Side-chain swaps in a minibinder against an ArsR-family regulator

The target was a DNA-binding transcriptional regulator of the ArsR family from Bacillales, possibly a single domain of it. The site spanned a helical surface and the neighboring strands and loop.

Target sequence: MNAATFSALAEPNRMNIIELLRDFGALTVGEISNKLDLRMPQSSKHLHVLAKVGLVSVKADANRRIYSIRQESFVEMDKWLESFIRDKEEQFDRFENLLMKKQAIEKSDHDEPR

Starting binder, 84 residues: SLAALLEVLEGDEDFNEAAAAIVEAVKAGDQDKAKEIHEAYVEKQGFSEAIVEEAEVLYTILPNYIGEGLSYEQWAKDVKADNN

Structure prediction before any mutation:
Amino acid sequence: MNAATFSALAEPNRMNIIELLRDFGALTVGEISNKLDLRMPQSSKHLHVLAKVGLVSVKADANRRIYSIRQESFVEMDKWLESFIRDKEEQFDRFENLLMKKQAIEKSDHDEPR
Amino acid sequence: SLAALLEVLEGDEDFNEAAAAIVEAVKAGDQDKAKEIHEAYVEKQGFSEAIVEEAEVLYTILPNYIGEGLSYEQWAKDVKADNN
């Protein structure tokens, strides 16, 4: 996960292109341009930036060029985000278990039946 | 700009030959060949890093036009009209 990937997404048209490809699947530049009301040179420039950082890929389908999201990059992004959340949840669970264990020990040592 | 770069390149017969070959490769669905032709042309010219980056954008725009069934001429017109 690197800063170039975030810089590529920080532009509203490029974010819209990614969400469009997520929702509609593989699309041509003409389809992307029509759906977002962009001119083809501008859609092509955005797709170039997204492809350069690995967020989209292009393949030939007969004589057409078809763009799609590159899921591997999003899996990496998901793992990066999870690393911030998972570590905190594990630390909290460990602390909570220690508290419950300490309370049980204190209760068994000093507990009087009522 | 891309428009300025294209104006300069269209004065060069080596560019015109490479562009025609790229158009044919894209029509045949051979993206690897189109990329190879572009890279060979850029390497031959010895462009600065900034010009190489602009040429890569032109290489993306032209194949996209051909892939939509549009012409080199429509691509060139649109690039020259788009001054960013």
């Amino acid at each position: 996960m690197n800063a170039a990937t975030f810089s590529a997404l920080a532009e509203p048209n490029r974010m819209n292109i990614i969400e469009l490809l997520r929702d509609f699947g593989a699309l041509t530049v003409g389809e992307i341009s029509n759906k977002l009301d962009l001119r083809m040179p501008q859609s092509s420039k955005h797709l170039h930036v997204l492809a350069k950082v690995g967020l989209v890929s292009v393949k030939a389908d007969a004589n057409r060029r078809i763009y799609s999201i590159r899921q591997e990059s999003f899996v990496e992004m998901d793992k990066w985000l999870e690393s911030f959340i998972r570590d905190k949840e594990e630390q909290f669970d460990r602390f909570e278990n220690l508290l419950m264990k300490k309370q049980a020990i204190e209760k068994s040592d000093h507990d009087e039946p009522r | 700009s891309l428009a300025a770069l294209l104006e300069v390149l269209e004065g060069d017969e080596d560019f015109n030959e490479a562009a025609a070959a790229i158009v044919e490769a894209v029509k045949a669905g051979d993206q690897d060949k189109a990329k190879e032709i572009h890279e060979a042309y850029v390497e031959k010219q010895g462009f600065s890093e900034a010009i190489v980056e602009e040429a890569e954008v032109l290489y993306t725009i032209l194949p996209n036009y051909i892939g939509e069934g549009l012409s080199y001429e429509q691509w060139a017109k649109d690039v020259k009209a788009d001054n960013n």

The starting binder lay across the site mainly through helix 4. All structures were computed, and each effect reflects a predicted assessment of the interface rather than a measurement. Every variant was compared with its parent sequence, the best design up to that point. Swapped residues belong to the binder, and the residues they contact belong to the target.

Variant 1. The swaps were p.Glu68His and p.Asn84Asp. Glu68 had hydrogen-bonded to Thr28 and the Gly30 backbone and rested against Val29 and Met40, while Asn84 grazed Gln42 and Lys45. The pair was predicted to destabilize the complex greatly. No reliable binding arrangement emerged, possibly because histidine could not reproduce the hydrogen bonds of the carboxylate.

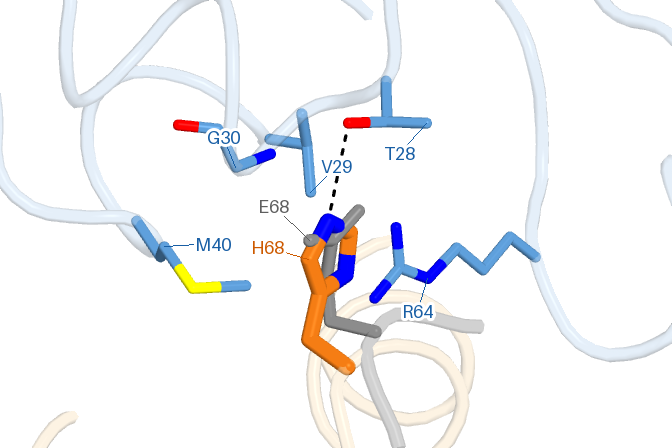
Binder p.Glu68His near target Thr28, Val29, Gly30 and Met40, with the old side chain gray, the new one orange and target residues blue. Here and below, any dashes link polar atoms that lie close in one sampled model; a bond that most other predictions lack is treated as absent in the text.

Variant 2. This combined p.Gln31Ser with p.Glu56Ile. Gln31 had lain against Lys59 and Ala60 and hydrogen-bonded to Arg65, and Glu56 had formed a salt bridge with Lys52. Binding was predicted to weaken sharply. Ser31 only brushed Ala60, and Ile56 leaned on His48. Serine may have been too short to reach the target's strands, although the swaps were not separated.

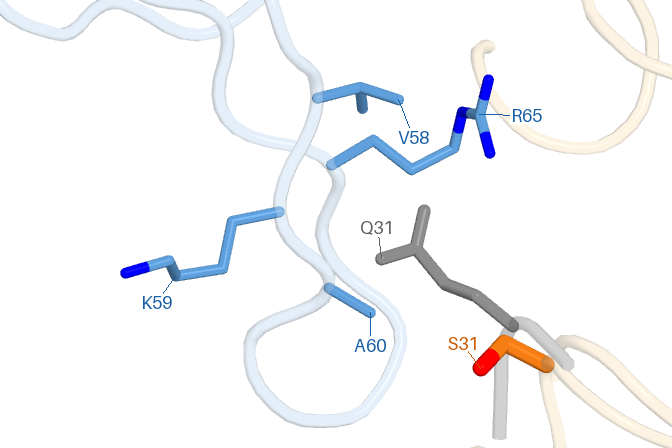
Binder p.Gln31Ser beside target Lys59, Ala60 and Arg65.

Variant 3. Helix 4 received p.Ile61Gln, p.Tyr65Trp, p.Ile66Tyr and p.Glu68Ala. Ile61 had contacted Pro41 and Ser44, Tyr65 had covered Met40 and Pro41, Ile66 had skimmed Asn63, and Glu68 had bonded to Thr28 and Gly30. A large destabilization was predicted. The binder's placement became uncertain, plausibly because nonpolar packing and hydrogen bonds were disturbed together.

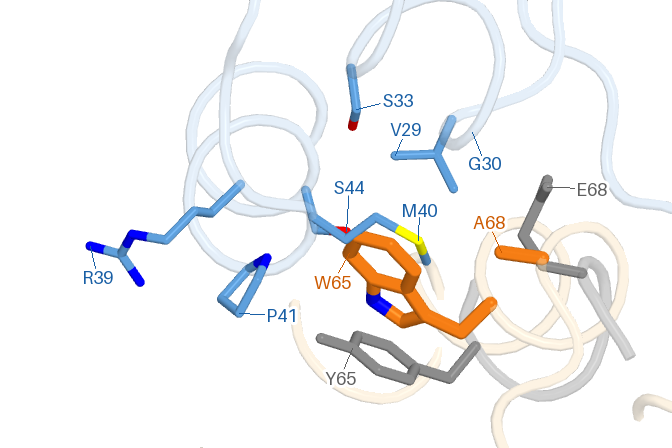
Binder p.Glu68Ala and p.Tyr65Trp, overlaid on the parent's pose, near target Val29, Gly30, Met40 and Pro41.

Variant 4. Here p.Gln31Ile accompanied p.Pro63Val. Gln31 had touched Lys59, Ala60 and Arg65, and Pro63 had sat against Arg65. Predicted binding was essentially unchanged, and the parent sequence was retained. Ile31 met Ala60 and Asn63, while Val63 kept the Arg65 contact. Binder Glu53 gained a hydrogen bond to His48, but binder residues 31 and 64 lost theirs to Arg65, so gains and losses may have balanced.

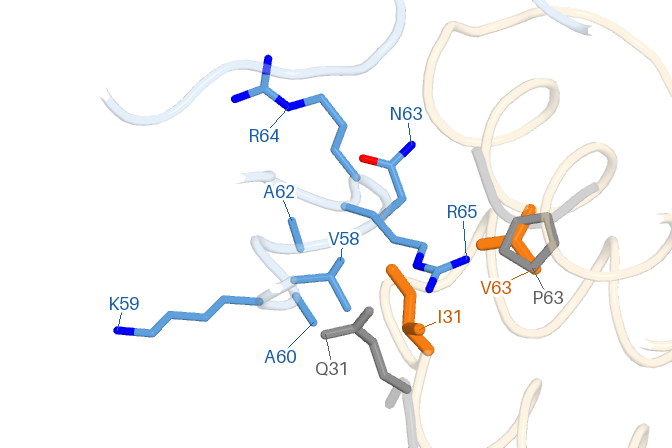
Binder p.Gln31Ile and p.Pro63Val near target Ala60, Asn63 and Arg65.

Variant 5. The single swap p.Pro63Ala replaced the helix 4 proline that rested on Arg65. It was predicted to stabilize the complex greatly, and this variant became the parent sequence. Ala63 still touched Arg65. Binder Glu53 gained a hydrogen bond to His48, while Glu56 lost its Lys52 salt bridge. These shifts hardly explained the gain. Alanine suits a helix better than proline or the branched valine, and probably steadied the main binding helix.

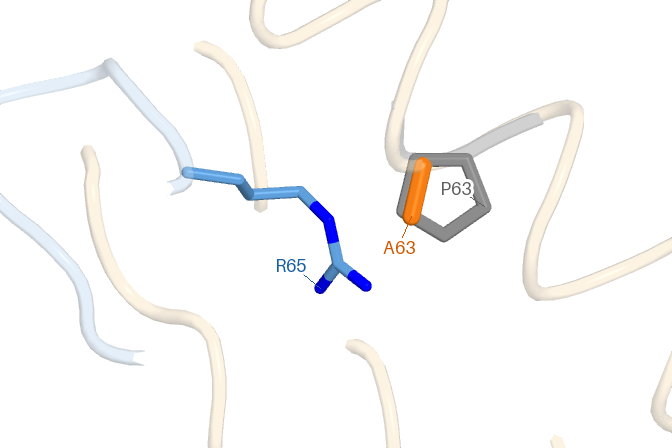
Binder p.Pro63Ala next to target Arg65.

Variant 6. The swaps were p.Glu56Pro and p.Asp82Ser. In this parent, Glu56 only grazed His48, and Asp82, in a loop, paired with Lys45. The changes were predicted to weaken binding. Pro56 still grazed His48, Ser82 made no lasting contact, and binder Glu53 lost its hydrogen bond to His48. Either the missing salt bridge or proline's strain on helix 4 could have been responsible.

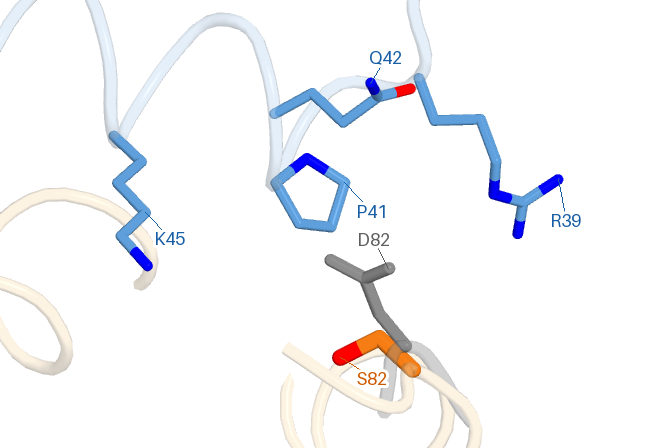
Binder p.Asp82Ser near target Arg39 and Lys45.

Variant 7. This paired p.Val8Glu with p.Asn64Asp. Val8 had no steady target contact, whereas Asn64 had lain against Val29 and Tyr67 and hydrogen-bonded to Ser44, Arg65 and Tyr67. Binding was predicted to strengthen, and both swaps were carried forward. Asp64 kept the same partners but formed a salt bridge with Arg65, and binder Val57 gained contact with Lys45. Glu8 stayed off the interface. Adding charge without changing shape at position 64 was the likelier cause, though it was not tested alone.

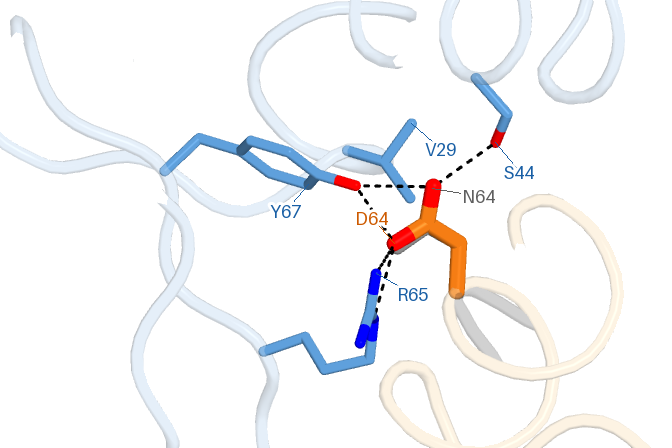
Binder p.Asn64Asp among target Val29, Ser44, Arg65 and Tyr67.

Variant 8. The swaps were p.Lys27Met, p.Glu56Phe, p.Asp64Phe and p.Glu68Asp. Lys27 had brushed Asn63, Glu56 paired with Lys52 in this parent's model, Asp64 had bonded to Ser44, Arg65 and Tyr67, and Glu68 to Thr28 and Gly30. Together they were predicted to destabilize the complex severely. No dependable pose was found. Phenylalanine could not supply the polar bonds at position 64, and aspartate may have been too short at 68.

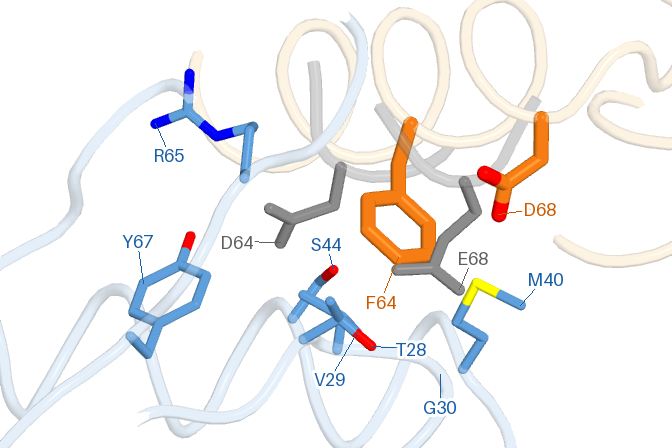
Binder p.Asp64Phe and p.Glu68Asp near target Thr28, Gly30, Ser44, Arg65 and Tyr67.

Variant 9. The swaps p.Ala55Leu and p.Asn83Asp altered a helix 4 residue and a loop residue, neither in steady contact with the target. Predicted stability stayed about the same, and neither swap was kept. The new side chains also made no lasting contact, which probably explained the indifference.

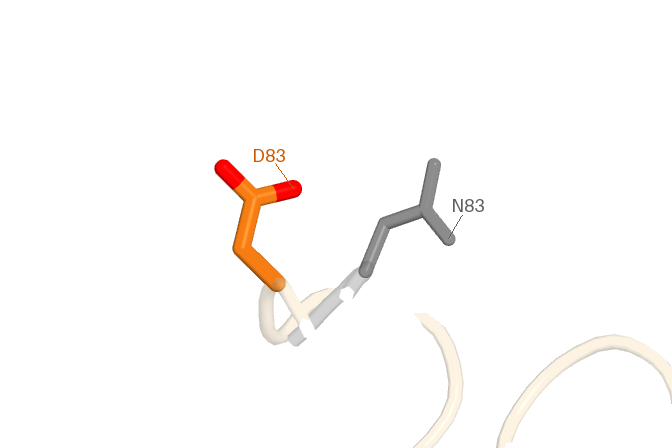
Binder p.Asn83Asp, with no target residue close enough to be drawn.

Variant 10. This combined p.Glu53Gln with p.Asp64Thr, replacing the salt-bridge partners of Lys52 and Arg65, respectively. Much weaker binding was predicted. Gln53 lost steady contact, and Thr64 touched only Val29, without bonds to Ser44, Arg65 or Tyr67. New backbone-mediated hydrogen bonds from binder residues 27, 29 and 31 to Asn63 apparently could not make up for losing both acids.

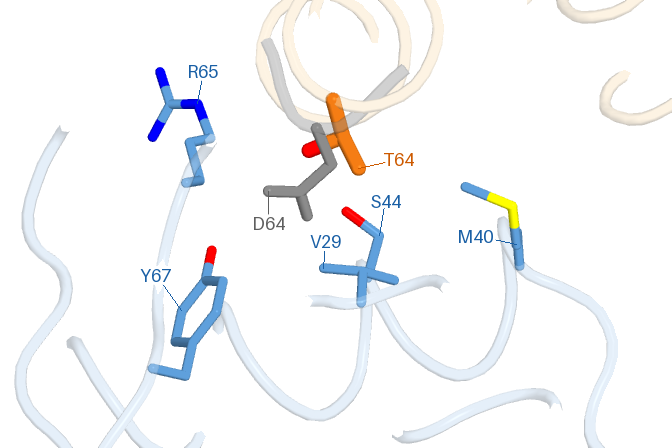
Binder p.Asp64Thr near target Val29, Ser44, Arg65 and Tyr67.

Variant 11. The binder received p.Glu53Gln, p.Ile61Val, p.Asp64Phe and p.Tyr65Pro. Glu53 had paired with Lys52 and Asp64 with Arg65, while Ile61 had contacted Pro41, Ser44 and Lys45, and Tyr65 had covered Met40 and Pro41. The set was predicted to destabilize the complex greatly. The binder had no well-defined placement, likely reflecting some mix of lost charges, reduced packing and a proline within helix 4.

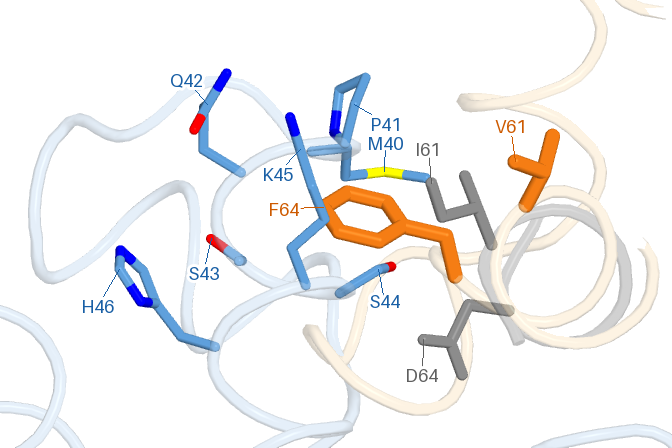
Binder p.Asp64Phe and p.Ile61Val, overlaid on the parent's pose, near target Met40, Pro41, Ser44 and Lys45.

Variant 12. The swaps were p.Ile61Phe and p.Asp64Lys. Ile61 had fitted against Pro41, Ser44 and Lys45, and Asp64 had bonded to Ser44, Arg65 and Tyr67. Binding was predicted to weaken drastically. The model settled on no trustworthy arrangement. Lysine would put a positive charge beside Arg65, and the phenyl ring may have crowded the neighboring helix surface.

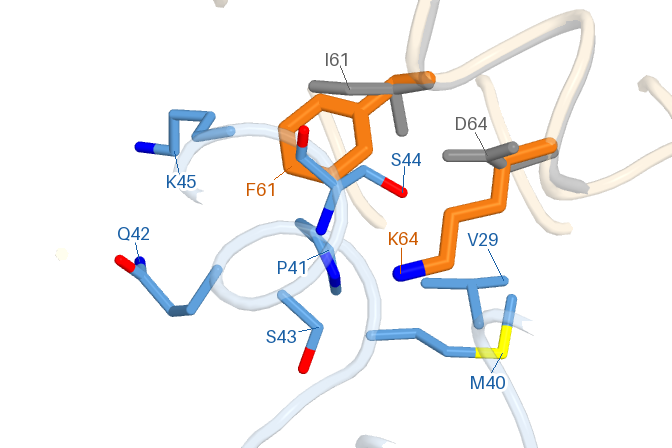
Binder p.Asp64Lys and p.Ile61Phe, overlaid on the parent's pose, near target Val29, Pro41, Ser44 and Lys45.

Variant 13. Here p.Gln31Thr accompanied p.Gly67Glu. Gln31 had contacted Ala60 and hydrogen-bonded to Arg65, while Gly67 had lightly touched Asn63, Arg64 and Arg65. A large loss of stability was predicted. Thr31 merely skimmed Ala60 and Arg65. Glu67 lay against both arginines and bonded to the Arg65 backbone, but binder Thr60 lost its packing on His48. Threonine may have been too short, like serine, or the added bulk at 67 may have shifted the helix.

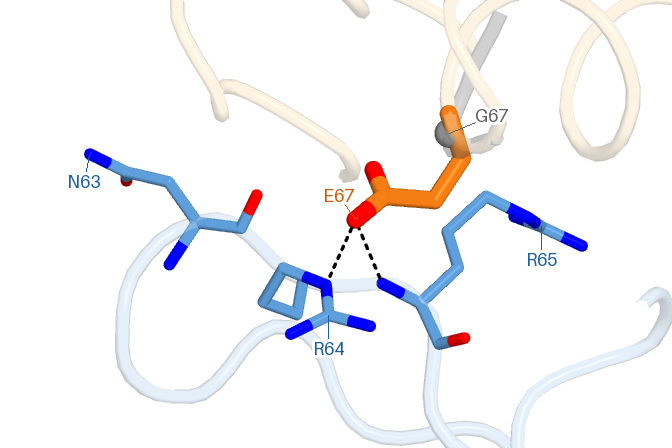
Binder p.Gly67Glu beside target Asn63, Arg64 and Arg65.

Variant 14. The swaps were p.Val26Ile, p.Lys27Glu, p.Gln31His and p.Trp75Phe. Val26 and Lys27 had brushed Asn63, Gln31 had contacted Ala60 and Arg65, and Trp75 had no steady target contact. The combination was predicted to stabilize the complex, and all four entered the parent sequence. His31 lay against Ala60, Asn63 and Arg65 and hydrogen-bonded to the backbone of Ala62 and Asn63. The Glu27 backbone bonded to Asn63, and binder Asp78 gained contact with Pro41, while Ile26 and Phe75 made little or no contact. A closer grip on the target's loop may have helped, but no swap was isolated.

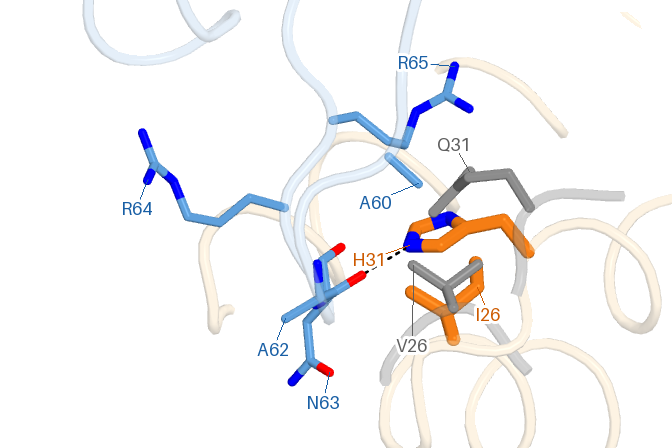
Binder p.Gln31His and p.Val26Ile near target Ala60, Ala62, Asn63 and Arg65.

Variant 15. This paired p.Glu53Ser with p.Ile61Tyr. Glu53 had bonded to His48 and Lys52, and Ile61 had rested on Pro41 and Ser44. The pair was predicted to weaken binding greatly. Ser53 made no lasting contact. Tyr61 touched Pro41, Ser44 and Lys45 and hydrogen-bonded to the Pro41 backbone, but binder Val57 lost contact with Lys45. The missing acid, the bulkier ring or both probably outweighed the new bond.

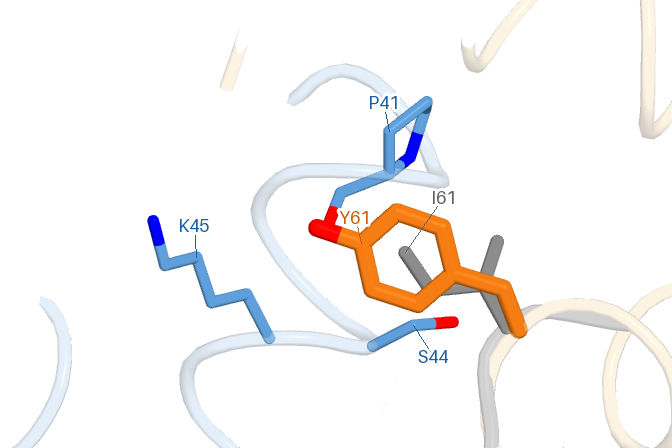
Binder p.Ile61Tyr against target Pro41, Ser44 and Lys45.

Variant 16. The swaps were p.Leu2Arg, p.Ile61Val, p.Asp64Lys and p.Asp78Arg. Leu2 had grazed Lys45, Ile61 and Asp78 had contacted Pro41, and Asp64 had paired with Arg65. Severe destabilization was predicted. No credible pose remained, plausibly because the added positive charges faced a site already rich in lysine and arginine.

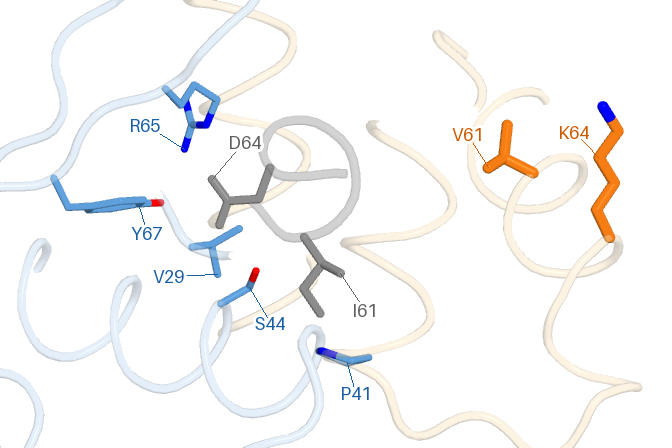
Binder p.Asp64Lys and p.Ile61Val, overlaid on the parent's pose, near target Pro41, Ser44, Arg65 and Tyr67.

The best design was variant 14, carrying p.Val8Glu, p.Val26Ile, p.Lys27Glu, p.Gln31His, p.Pro63Ala, p.Asn64Asp and p.Trp75Phe. It was predicted to bind far more strongly than the starting binder, with a confidently modelled interface.

Final sequence: SLAALLEELEGDEDFNEAAAAIVEAIEAGDHDKAKEIHEAYVEKQGFSEAIVEEAEVLYTILADYIGEGLSYEQFAKDVKADNN

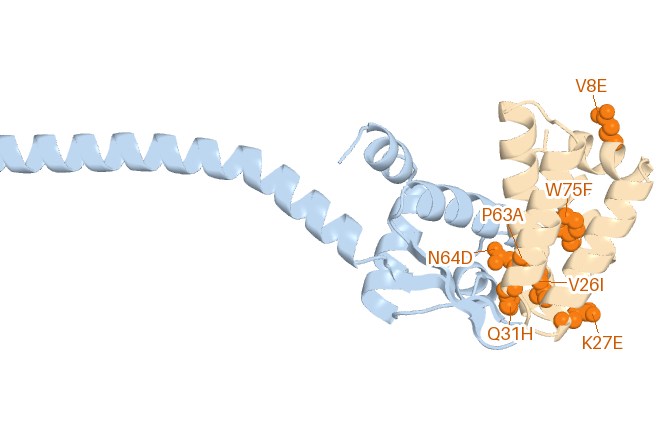
The whole final complex, with the target pale blue, the binder pale orange and side chains that differ from the start as orange spheres.

The predictions favored an interface carried by helix 4, with alanine at binder position 63, the only swap tested alone. They favored acids facing the target's basic and polar groups: Asp64 at Ser44, Arg65 and Tyr67, Glu68 at Thr28 and Gly30, Glu53 at His48 and Lys52, and, less certainly, Asp82 near Arg39 and Lys45. Between these, binder Val57 and Thr60 met His48, while the medium-sized Ile61 and aromatic Tyr65 covered the target's Met40–Pro41 patch. Position 31 appeared to need a side chain large enough to reach target Ala60 and its neighbors, with histidine adding hydrogen bonds to the loop backbone.

Mostly on the evidence of combined swaps, the predictions argued against prolines in helix 4, positive or nonpolar residues at 64, removing the glutamate at 53 or 68, replacing Ile61, and serine or threonine at 31.